This exercise concerns a nanobody and its target, a YdaS family helix-turn-helix protein from Nitrobacteraceae. Every verdict on binding here, like every structure, comes out of a computer prediction; nobody has measured any of it.

Target sequence: MSTEPNRTNDQIKSAALERAKLVCGGNTGLSTALAGLAAAARPPTPQAISQWKQIPAERVLAVEEVTKISRHLLRPDLYGRPNSAAIETIFNQVEAADGV

Starting nanobody, the first parent sequence: QVKLQQSGGGLVQPGGSLRLSCAASESISSFIVMGWYRQAPGNQRELVATINSDGNTYYADSVKGRFTISRDNAKNTVYLQMNNLEPGDTAVYYCNLLRLRGRYYISSYWGQGTQVTVSS

The two are predicted to dock like this:
């Protein structure tokens, strides 16, 4: 269980994006969750989300709110990295879902 | 609304240095993330460096150890010090400032761009 490779910021933000989609039920679910925020800017379409390689800077705080995934995991290149336990948790969560 | 005025680019020989400036029309203490991006012809715009409101910084691997981002709140200016420049650093550089608007909404503001050319 303790796999501690040097996780890069690119790997972390990619895993956090995948987890955000999983938490919400895919690209459509994430789009719907973001649309549910009061006074939110126009939510991204499921098509736009499918093209994301990383959470756009403008969306990070909204995605954090609807998924409860920390901004530090979503974009460590913008907000700084979280502790190593949080990093391994996100990778374990993504790995647990890959069998579906 | 928020206007970002860039300066400090130009032509430099390999190994040389430049400092880019990005002056904001409002207090930069109101921005949660400040950063620099660059775009070379034929390439996507890429993140170069960021500094957040807590003072934490991030650098792209290609510039780490050579570039330094900093800010001067009194002058409402964000800087990128670029040392030991290489031909691969040739690009248009853009400053980008992010401001929290409401609880979950972020506005993004861009400077006009400044050309940096490292001649071989």

Residues are numbered sequentially along each chain, not by an antibody scheme.

The site poses a mixed chemical problem. Target helices offer a greasy strip, with L37, L61 and A62, but acidic E58 and E65 sit beside it. A second patch combines N9, D77, L78 and Y79. A binder must fill the greasy parts without stranding the polar ones. In the starting model, CDR3 covers the strip: Y104 lies against L37, A62 and E65, I106 against E58 and L61, and S108 hydrogen-bonds to E58. CDR1 and CDR2 cover the second patch: I32 and V33 meet Y79, while T50 and N52 hydrogen-bond to the backbone of D77 and Y79. A mutant that beats the parent sequence becomes the next parent; otherwise the parent stays.

## Mutant 1: Y58E

Problem: Binder Y58, in CDR2, rests its ring on target N9 and D77. The replacement swaps the ring for a shorter, negatively charged chain. Categorise Y58E: affinity-enhancing, affinity-reducing, or affinity-neutral.

Solution: Affinity-enhancing, by prediction, and plainly so; Y58E joins the parent sequence. The new glutamate hydrogen-bonds to target N9 and touches D77 and G80, while binder T50 gains contact with L78. Probably the polar partnership with N9 outweighs the loss of the ring, even with acidic D77 close by.

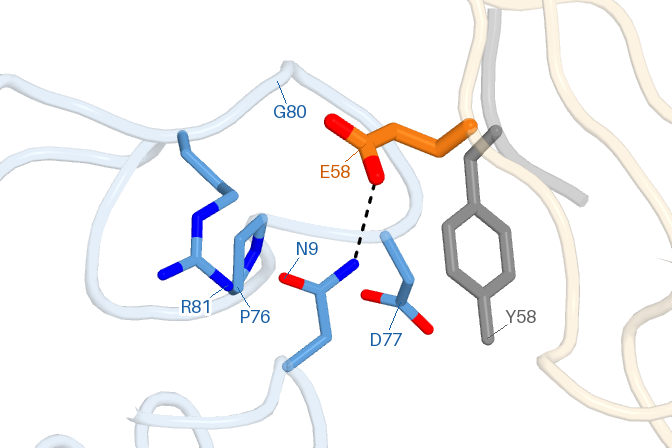
Close-up of Y58E, with the old side chain gray, the new one orange, and target residues N9, P76, D77, G80 and R81 blue. Dashes in these pictures mark polar contacts in a single prediction; the description keeps to bonds found in a majority of the models.

## Mutant 2: L100N

Problem: Binder L100, in CDR3, makes only marginal contact with target L61. The replacement puts a polar amide in place of a greasy chain. Could you give me your best estimate of whether L100N strengthens, weakens or preserves binding to the target?

Solution: Weakens, by this estimate, and by a large margin; the parent sequence is unchanged. The model finds no placement of this mutant that can be trusted, so there are no new contacts to read. L100 touches so little of the target that its contacts do not explain the size of the loss.

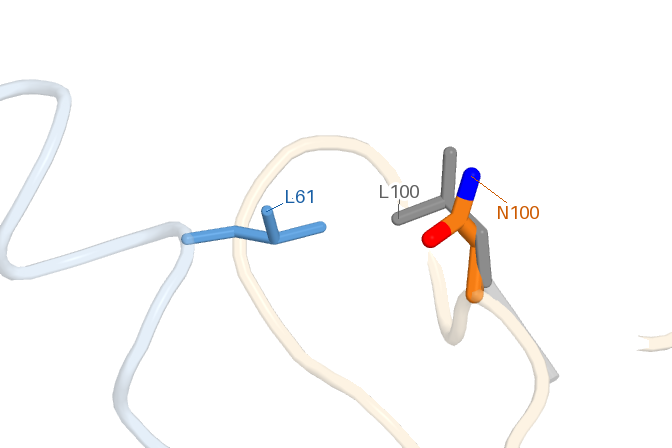
Close-up of L100N, with target residue L61.

## Mutant 3: I106Y

Problem: Binder I106, in CDR3, sits against target E58 and L61. The replacement trades a compact aliphatic chain for a large ring with a hydroxyl. What's the binding outcome of I106Y?

Solution: A large predicted reduction, so the parent sequence keeps I106. The prediction gives no dependable arrangement for the complex, and Y106 has no contacts worth interpreting. A likely reason is size: the ring is much bulkier than the isoleucine it replaces.

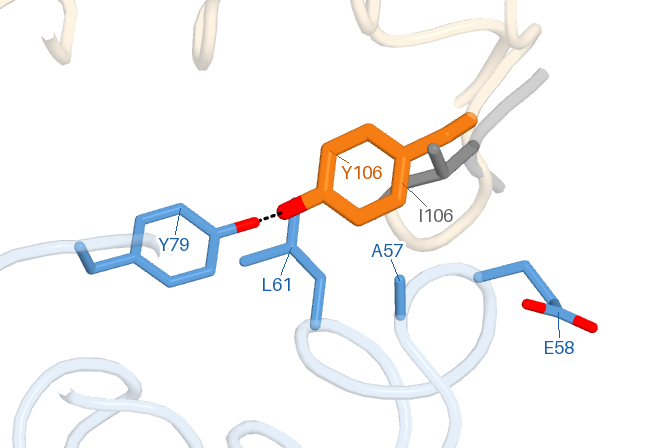
Close-up of I106Y, with target residues A57, E58, L61 and Y79.

## Mutant 4: L100I

Problem: Back at binder position 100, where L100 only grazes target L61, the replacement is now isoleucine, equally greasy and of the same size but branched nearer the backbone. Categorise L100I: affinity-enhancing, affinity-reducing, or affinity-neutral.

Solution: Affinity-reducing, by prediction, and heavily; the parent sequence stands. Again the model cannot settle how the two proteins fit together. Since L100 and I100 are equally hydrophobic, polarity cannot be the whole story at this position, and the slight contact with L61 does not supply the rest.

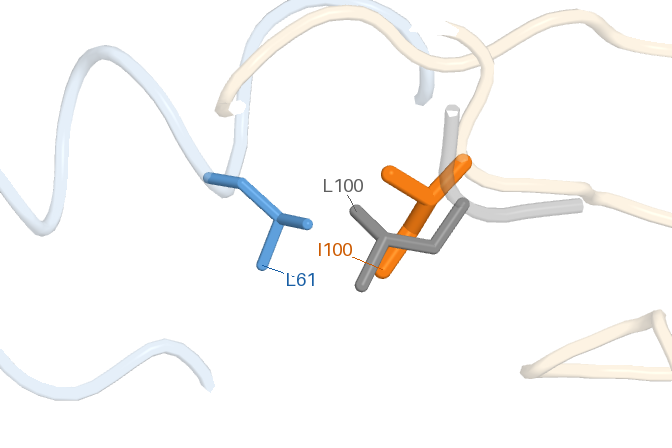
Close-up of L100I, with target residue L61.

## Mutant 5: Y105K

Problem: Binder Y105, in CDR3, lays its ring against target A41, a small nonpolar residue in a loop. The replacement is a long, flexible chain with a positive charge. Could you give me your best estimate of whether Y105K strengthens, weakens or preserves binding to the target?

Solution: Weakens, by this estimate, and severely; Y105 remains in the parent sequence. The predicted complex is too uncertain to assign K105 any partner. One plausible reason is that a charged chain gains little from an alanine that an aromatic ring can cover.

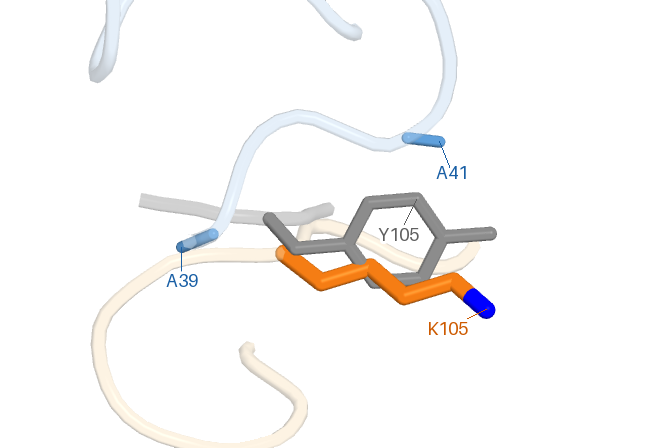
Close-up of Y105K, the mutant laid onto the earlier design's pose, with target residues A39 and A41.

## Mutant 6: I106L

Problem: Binder I106 still touches target E58 and L61. This replacement keeps the side chain aliphatic and the same size, and changes only where it branches. What's the binding outcome of I106L?

Solution: An improvement, in the prediction, and a plain one. The parent sequence now carries Y58E + I106L. L106 keeps contact with target E58 and L61, and its backbone hydrogen-bonds to the backbone of E58. Nearby, binder Y104 gains a backbone-to-backbone hydrogen bond with A62, and Y105 reaches E58. The likely reason is that leucine stays greasy and compact while allowing a slightly different fit of the loop.

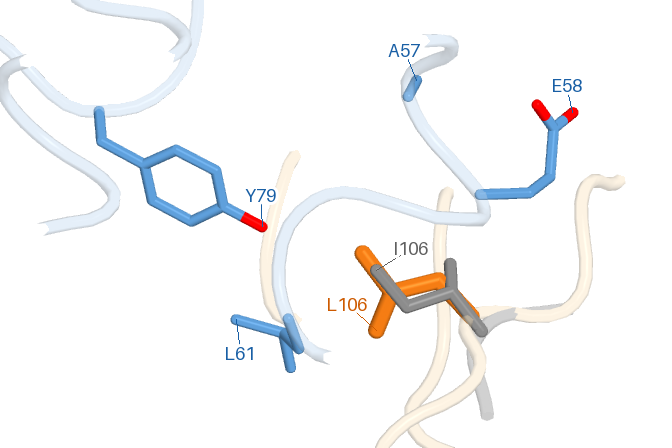
Close-up of I106L, with target residues A57, E58, L61 and Y79.

## Mutant 7: Y104P

Problem: Binder Y104, in CDR3, touches target L37, L61, A62 and E65, and its backbone hydrogen-bonds to that of A62. The replacement is proline, which has no aromatic ring and no backbone NH. Categorise Y104P: affinity-enhancing, affinity-reducing, or affinity-neutral.

Solution: Affinity-reducing, by prediction, though not drastically; the parent sequence keeps Y104. The nanobody docks differently, and P104 retains only L37 and E65. Proline probably offers too little surface to replace the tyrosine's broad contact.

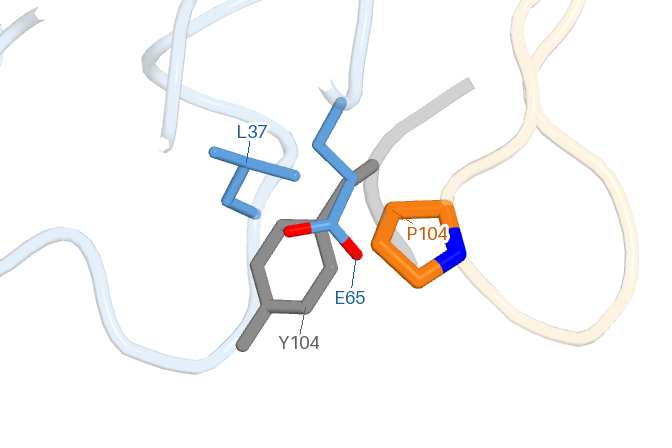
Close-up of Y104P, the old binder laid onto the new pose, with target residues L37 and E65.

## Mutant 8: V33F

Problem: Binder V33, in CDR1, nestles against target L78 and Y79. The replacement is also hydrophobic, but much larger and aromatic. Could you give me your best estimate of whether V33F strengthens, weakens or preserves binding to the target?

Solution: Weakens, by this estimate, to a plain degree, and V33 stays in the parent sequence. F33 still touches both L78 and Y79, but its neighbours suffer: T50 loses its hydrogen bond to the backbone of D77 and its contact with L78, and N52 loses its hydrogen bond to the backbone of Y79. The extra bulk likely disturbs the CDR2 contacts alongside.

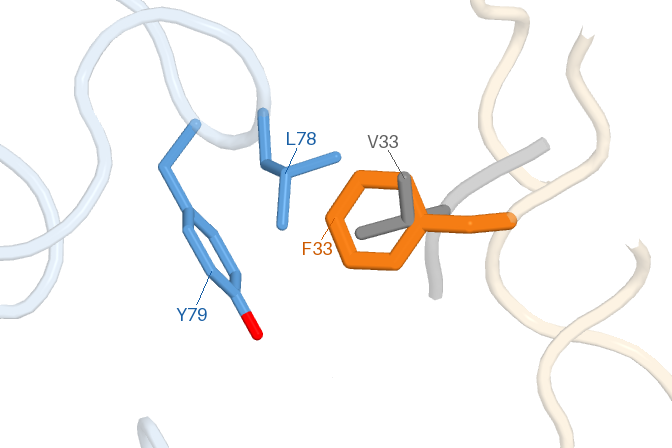
Close-up of V33F, with target residues L78 and Y79.

## Mutant 9: I32W

Problem: Binder I32, in CDR1, now has only glancing contact with target L61 and Y79. The replacement is the largest side chain available, aromatic and able to hydrogen-bond. What's the binding outcome of I32W?

Solution: A large reduction, as predicted, so the parent sequence keeps I32. Yet W32 itself looks well engaged, touching L61 and Y79 and hydrogen-bonding to Y79, while Y105 picks up A40. The cost appears elsewhere: V33 and T50 both lose L78, and N52 loses its hydrogen bond to the backbone of Y79. Presumably the big ring wins its own contacts at its neighbours' expense.

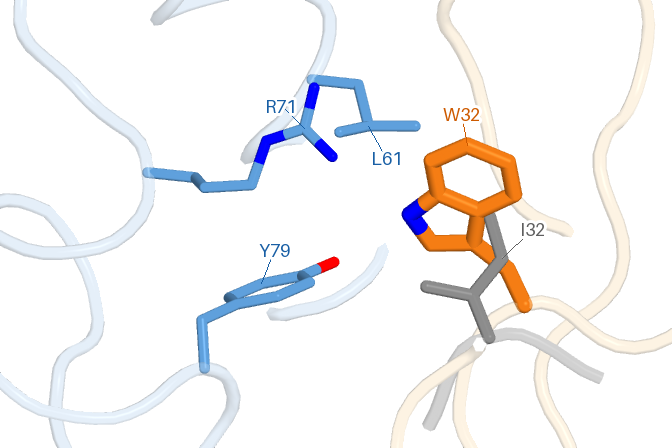
Close-up of I32W, with target residues L61, R71 and Y79.

## Mutant 10: L106F

Problem: Binder L106, in CDR3, touches target E58 and L61 and shares a backbone-to-backbone hydrogen bond with E58. The replacement is a flat, wholly nonpolar ring. Categorise L106F: affinity-enhancing, affinity-reducing, or affinity-neutral.

Solution: Affinity-reducing, by prediction, and strongly; L106 stays in the parent sequence. The complex takes up another arrangement, in which F106 lies against target A33 and V66 instead of E58 and L61. Like I106Y, this mutant suggests that an aromatic ring is too bulky here, with or without a hydroxyl.

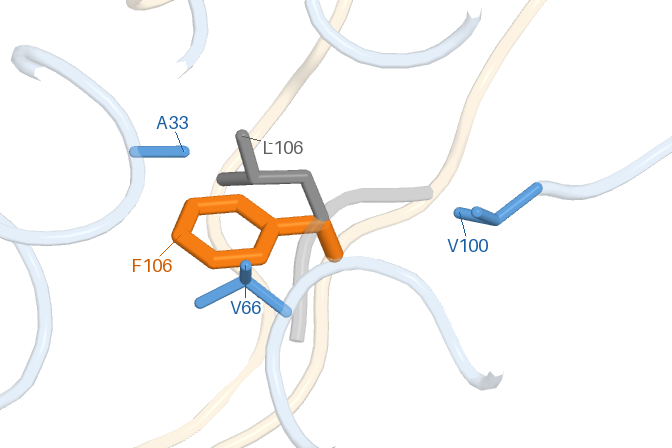
Close-up of L106F, the old binder laid onto the new pose, with target residues A33, V66 and V100.

## Mutant 11: S108P

Problem: Binder S108, in CDR3, touches target E58 and hydrogen-bonds to it. The replacement is proline, which brings a rigid ring and no hydroxyl. Could you give me your best estimate of whether S108P strengthens, weakens or preserves binding to the target?

Solution: Strengthens, by this estimate, and plainly. The parent sequence becomes Y58E + I106L + S108P. P108 still touches E58, but the hydrogen bond is gone, so the contacts alone do not account for the gain. Proline's rigidity may help by holding the loop steady, though the model does not show this directly.

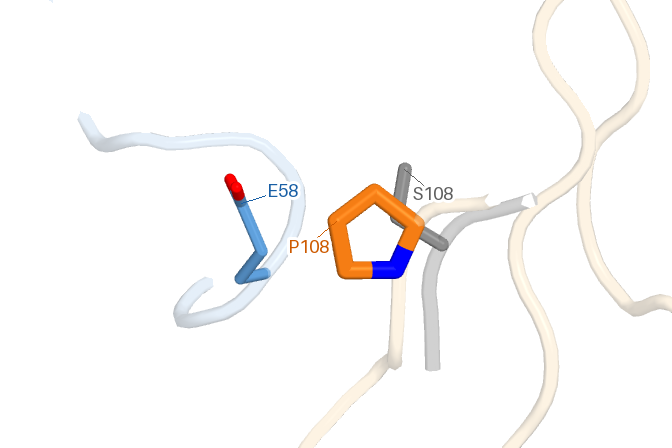
Close-up of S108P, with target residue E58.

## Mutant 12: L100I

Problem: The isoleucine replacement at binder position 100 returns, now on the newer parent sequence. L100 still only brushes target L61. What's the binding outcome of L100I here?

Solution: A reduction, in the prediction, plain rather than large; the parent sequence is retained. This time the model does show a contact, I100 against target G36, but within a different docking arrangement. Why so subtle a replacement matters remains unexplained by the contacts.

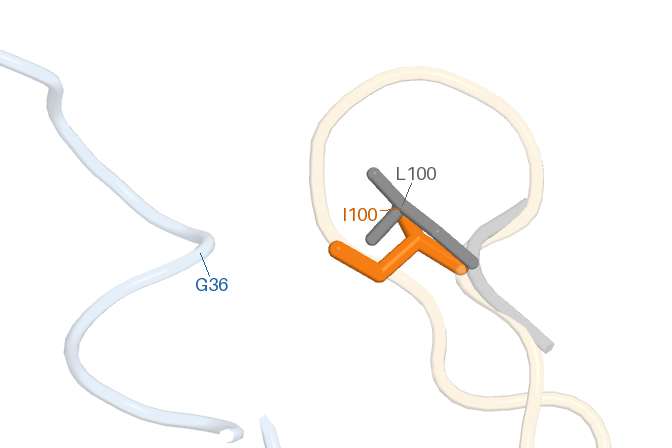
Close-up of L100I, the old binder laid onto the new pose, with target residue G36.

## Mutant 13: I32Q

Problem: Binder I32, in CDR1, has slight contact with target Y79. The replacement is a polar, uncharged chain, longer than isoleucine. Categorise I32Q: affinity-enhancing, affinity-reducing, or affinity-neutral.

Solution: Affinity-reducing, by prediction, and by a wide margin, so I32 remains in the parent sequence. Q32 finds no lasting partner on the target, and the nanobody shifts. V33 loses L78, and binder E58 loses both its hydrogen bond to N9 and its contact with G80. Swapping a greasy chain for a polar one probably gives up hydrophobic cover without any polar contact in return.

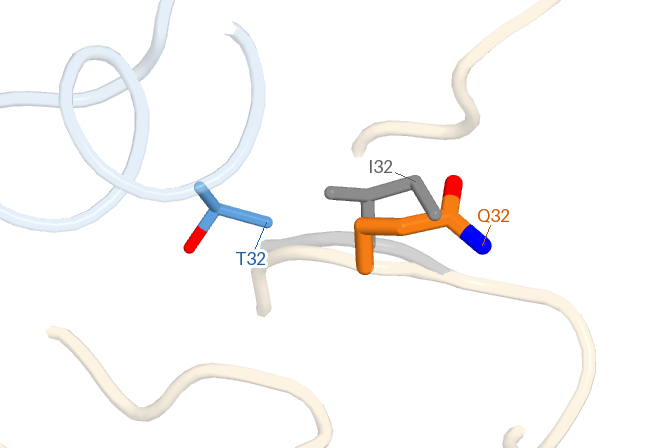
Close-up of I32Q, the old binder laid onto the new pose, with target residue T32.

## Mutant 14: Y104P

Problem: Proline is placed at binder position 104 again, now on a parent sequence that also has P108. Y104 still covers target L37, L61, A62 and E65 and keeps its backbone hydrogen bond with A62. Could you give me your best estimate of whether Y104P strengthens, weakens or preserves binding to the target?

Solution: Weakens, by this estimate, and greatly; the parent sequence holds. No believable arrangement of the complex emerges, so P104 cannot be credited with any contact. The loss fits the earlier inference that proline is too small to do the tyrosine's work.

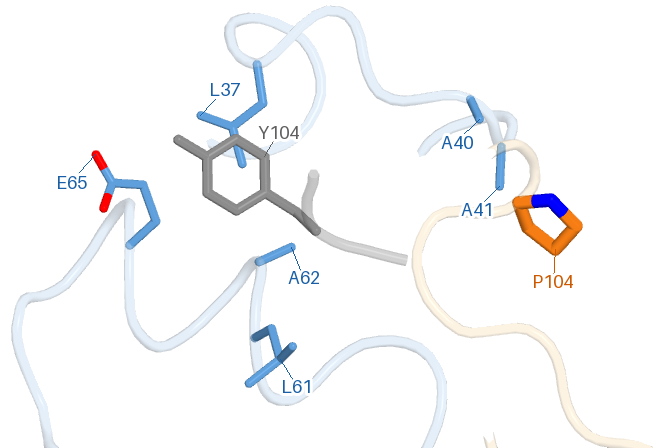
Close-up of Y104P, the mutant laid onto the earlier design's pose, with target residues L37, A40, A41, L61, A62 and E65.

## Mutant 15: V33F

Problem: Phenylalanine also comes back at binder position 33, where V33 touches target L78 and Y79 in the newer parent sequence. What's the binding outcome of V33F?

Solution: A plain reduction, as predicted, leaving V33 in the parent sequence. F33 again reaches L78 and Y79, and again T50 loses its hydrogen bond to the backbone of D77 and its contact with L78. This time binder E58 also loses its hydrogen bond to N9. The pattern supports the idea that the larger ring costs more around it than it earns.

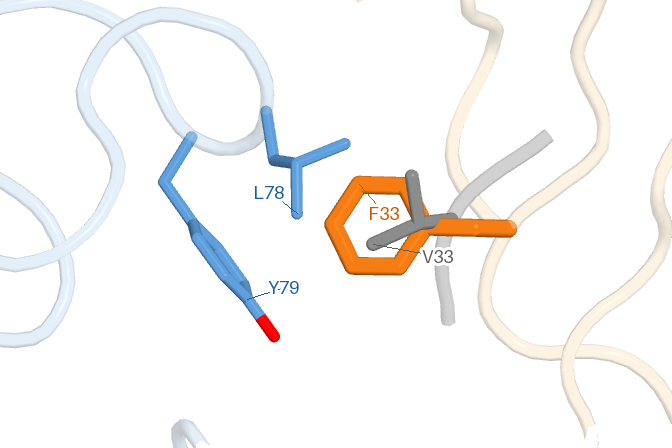
Close-up of V33F, with target residues L78 and Y79.

## Mutant 16: V33S

Problem: The opposite replacement at binder position 33 is a small, polar serine in place of the valine that meets target L78 and Y79. Categorise V33S: affinity-enhancing, affinity-reducing, or affinity-neutral.

Solution: Affinity-reducing, by prediction, and severely; the parent sequence does not change. The model cannot commit to a way of docking this mutant. Serine is smaller and more polar than valine, so it probably leaves greasy L78 poorly covered.

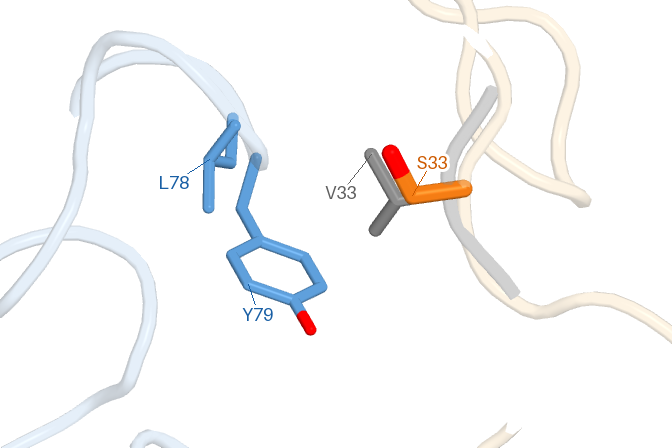
Close-up of V33S, the mutant laid onto the earlier design's pose, with target residues L78 and Y79.

## Mutant 17: Y104H

Problem: Binder Y104 touches target L37, L61, A62 and E65, with a backbone hydrogen bond to A62. The replacement is histidine, still aromatic but smaller and more polar. Could you give me your best estimate of whether Y104H strengthens, weakens or preserves binding to the target?

Solution: Weakens, by this estimate, and by a large margin, so Y104 stays. The nanobody shifts, and H104 keeps only E65, giving up L37, L61 and A62. A smaller, more polar ring is probably a poor match for that greasy strip.

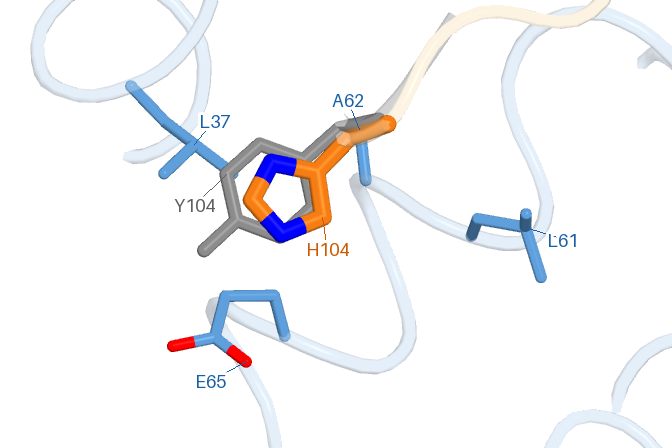
Close-up of Y104H, with target residues L37, L61, A62 and E65.

## Where the parent sequence ends up

The best design overall is the parent sequence carrying Y58E + I106L + S108P, predicted to be far better than the starting nanobody.

Final nanobody: QVKLQQSGGGLVQPGGSLRLSCAASESISSFIVMGWYRQAPGNQRELVATINSDGNTEYADSVKGRFTISRDNAKNTVYLQMNNLEPGDTAVYYCNLLRLRGRYYLSPYWGQGTQVTVSS

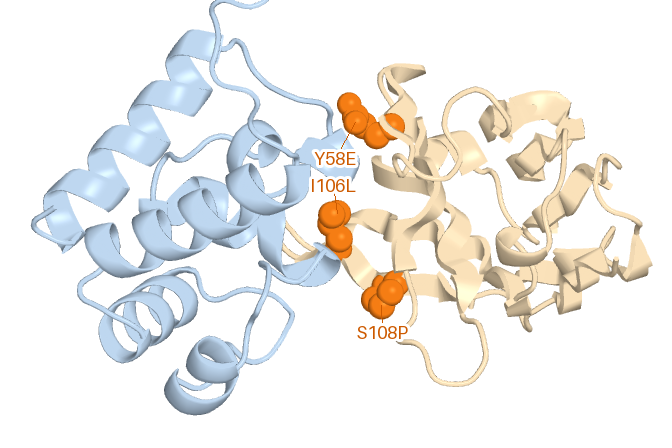
The whole final complex, target pale blue and binder pale orange, with the side chains that differ from the start as orange spheres.

## What this target wants from a binder

The predictions favor a CDR3 that covers the greasy helical strip. Position 104 wants a full tyrosine across L37, L61, A62 and E65; proline and histidine both lose. Position 106 wants a compact aliphatic chain against E58 and L61, leucine over isoleucine, and no aromatic ring. Position 105 appears to want its tyrosine against A41 and E58, though lysine is the only alternative tried. Proline at 108 is favored even without serine's hydrogen bond, for reasons that stay uncertain.

Against the second patch, position 33 wants a valine-sized greasy chain for L78 and Y79: phenylalanine disturbs its neighbours, and serine fares worse still. Position 58 does better with glutamate, which partners N9, than with tyrosine. T50 and N52, never replaced here, hold the backbone of D77 and Y79, and mutants that disturb those bonds do poorly.

Finally, slight contact does not mean freedom to change. I32 and L100 barely meet the target, yet every replacement tried at either is predicted to weaken binding. New contacts at one residue are no bargain if its neighbours lose theirs.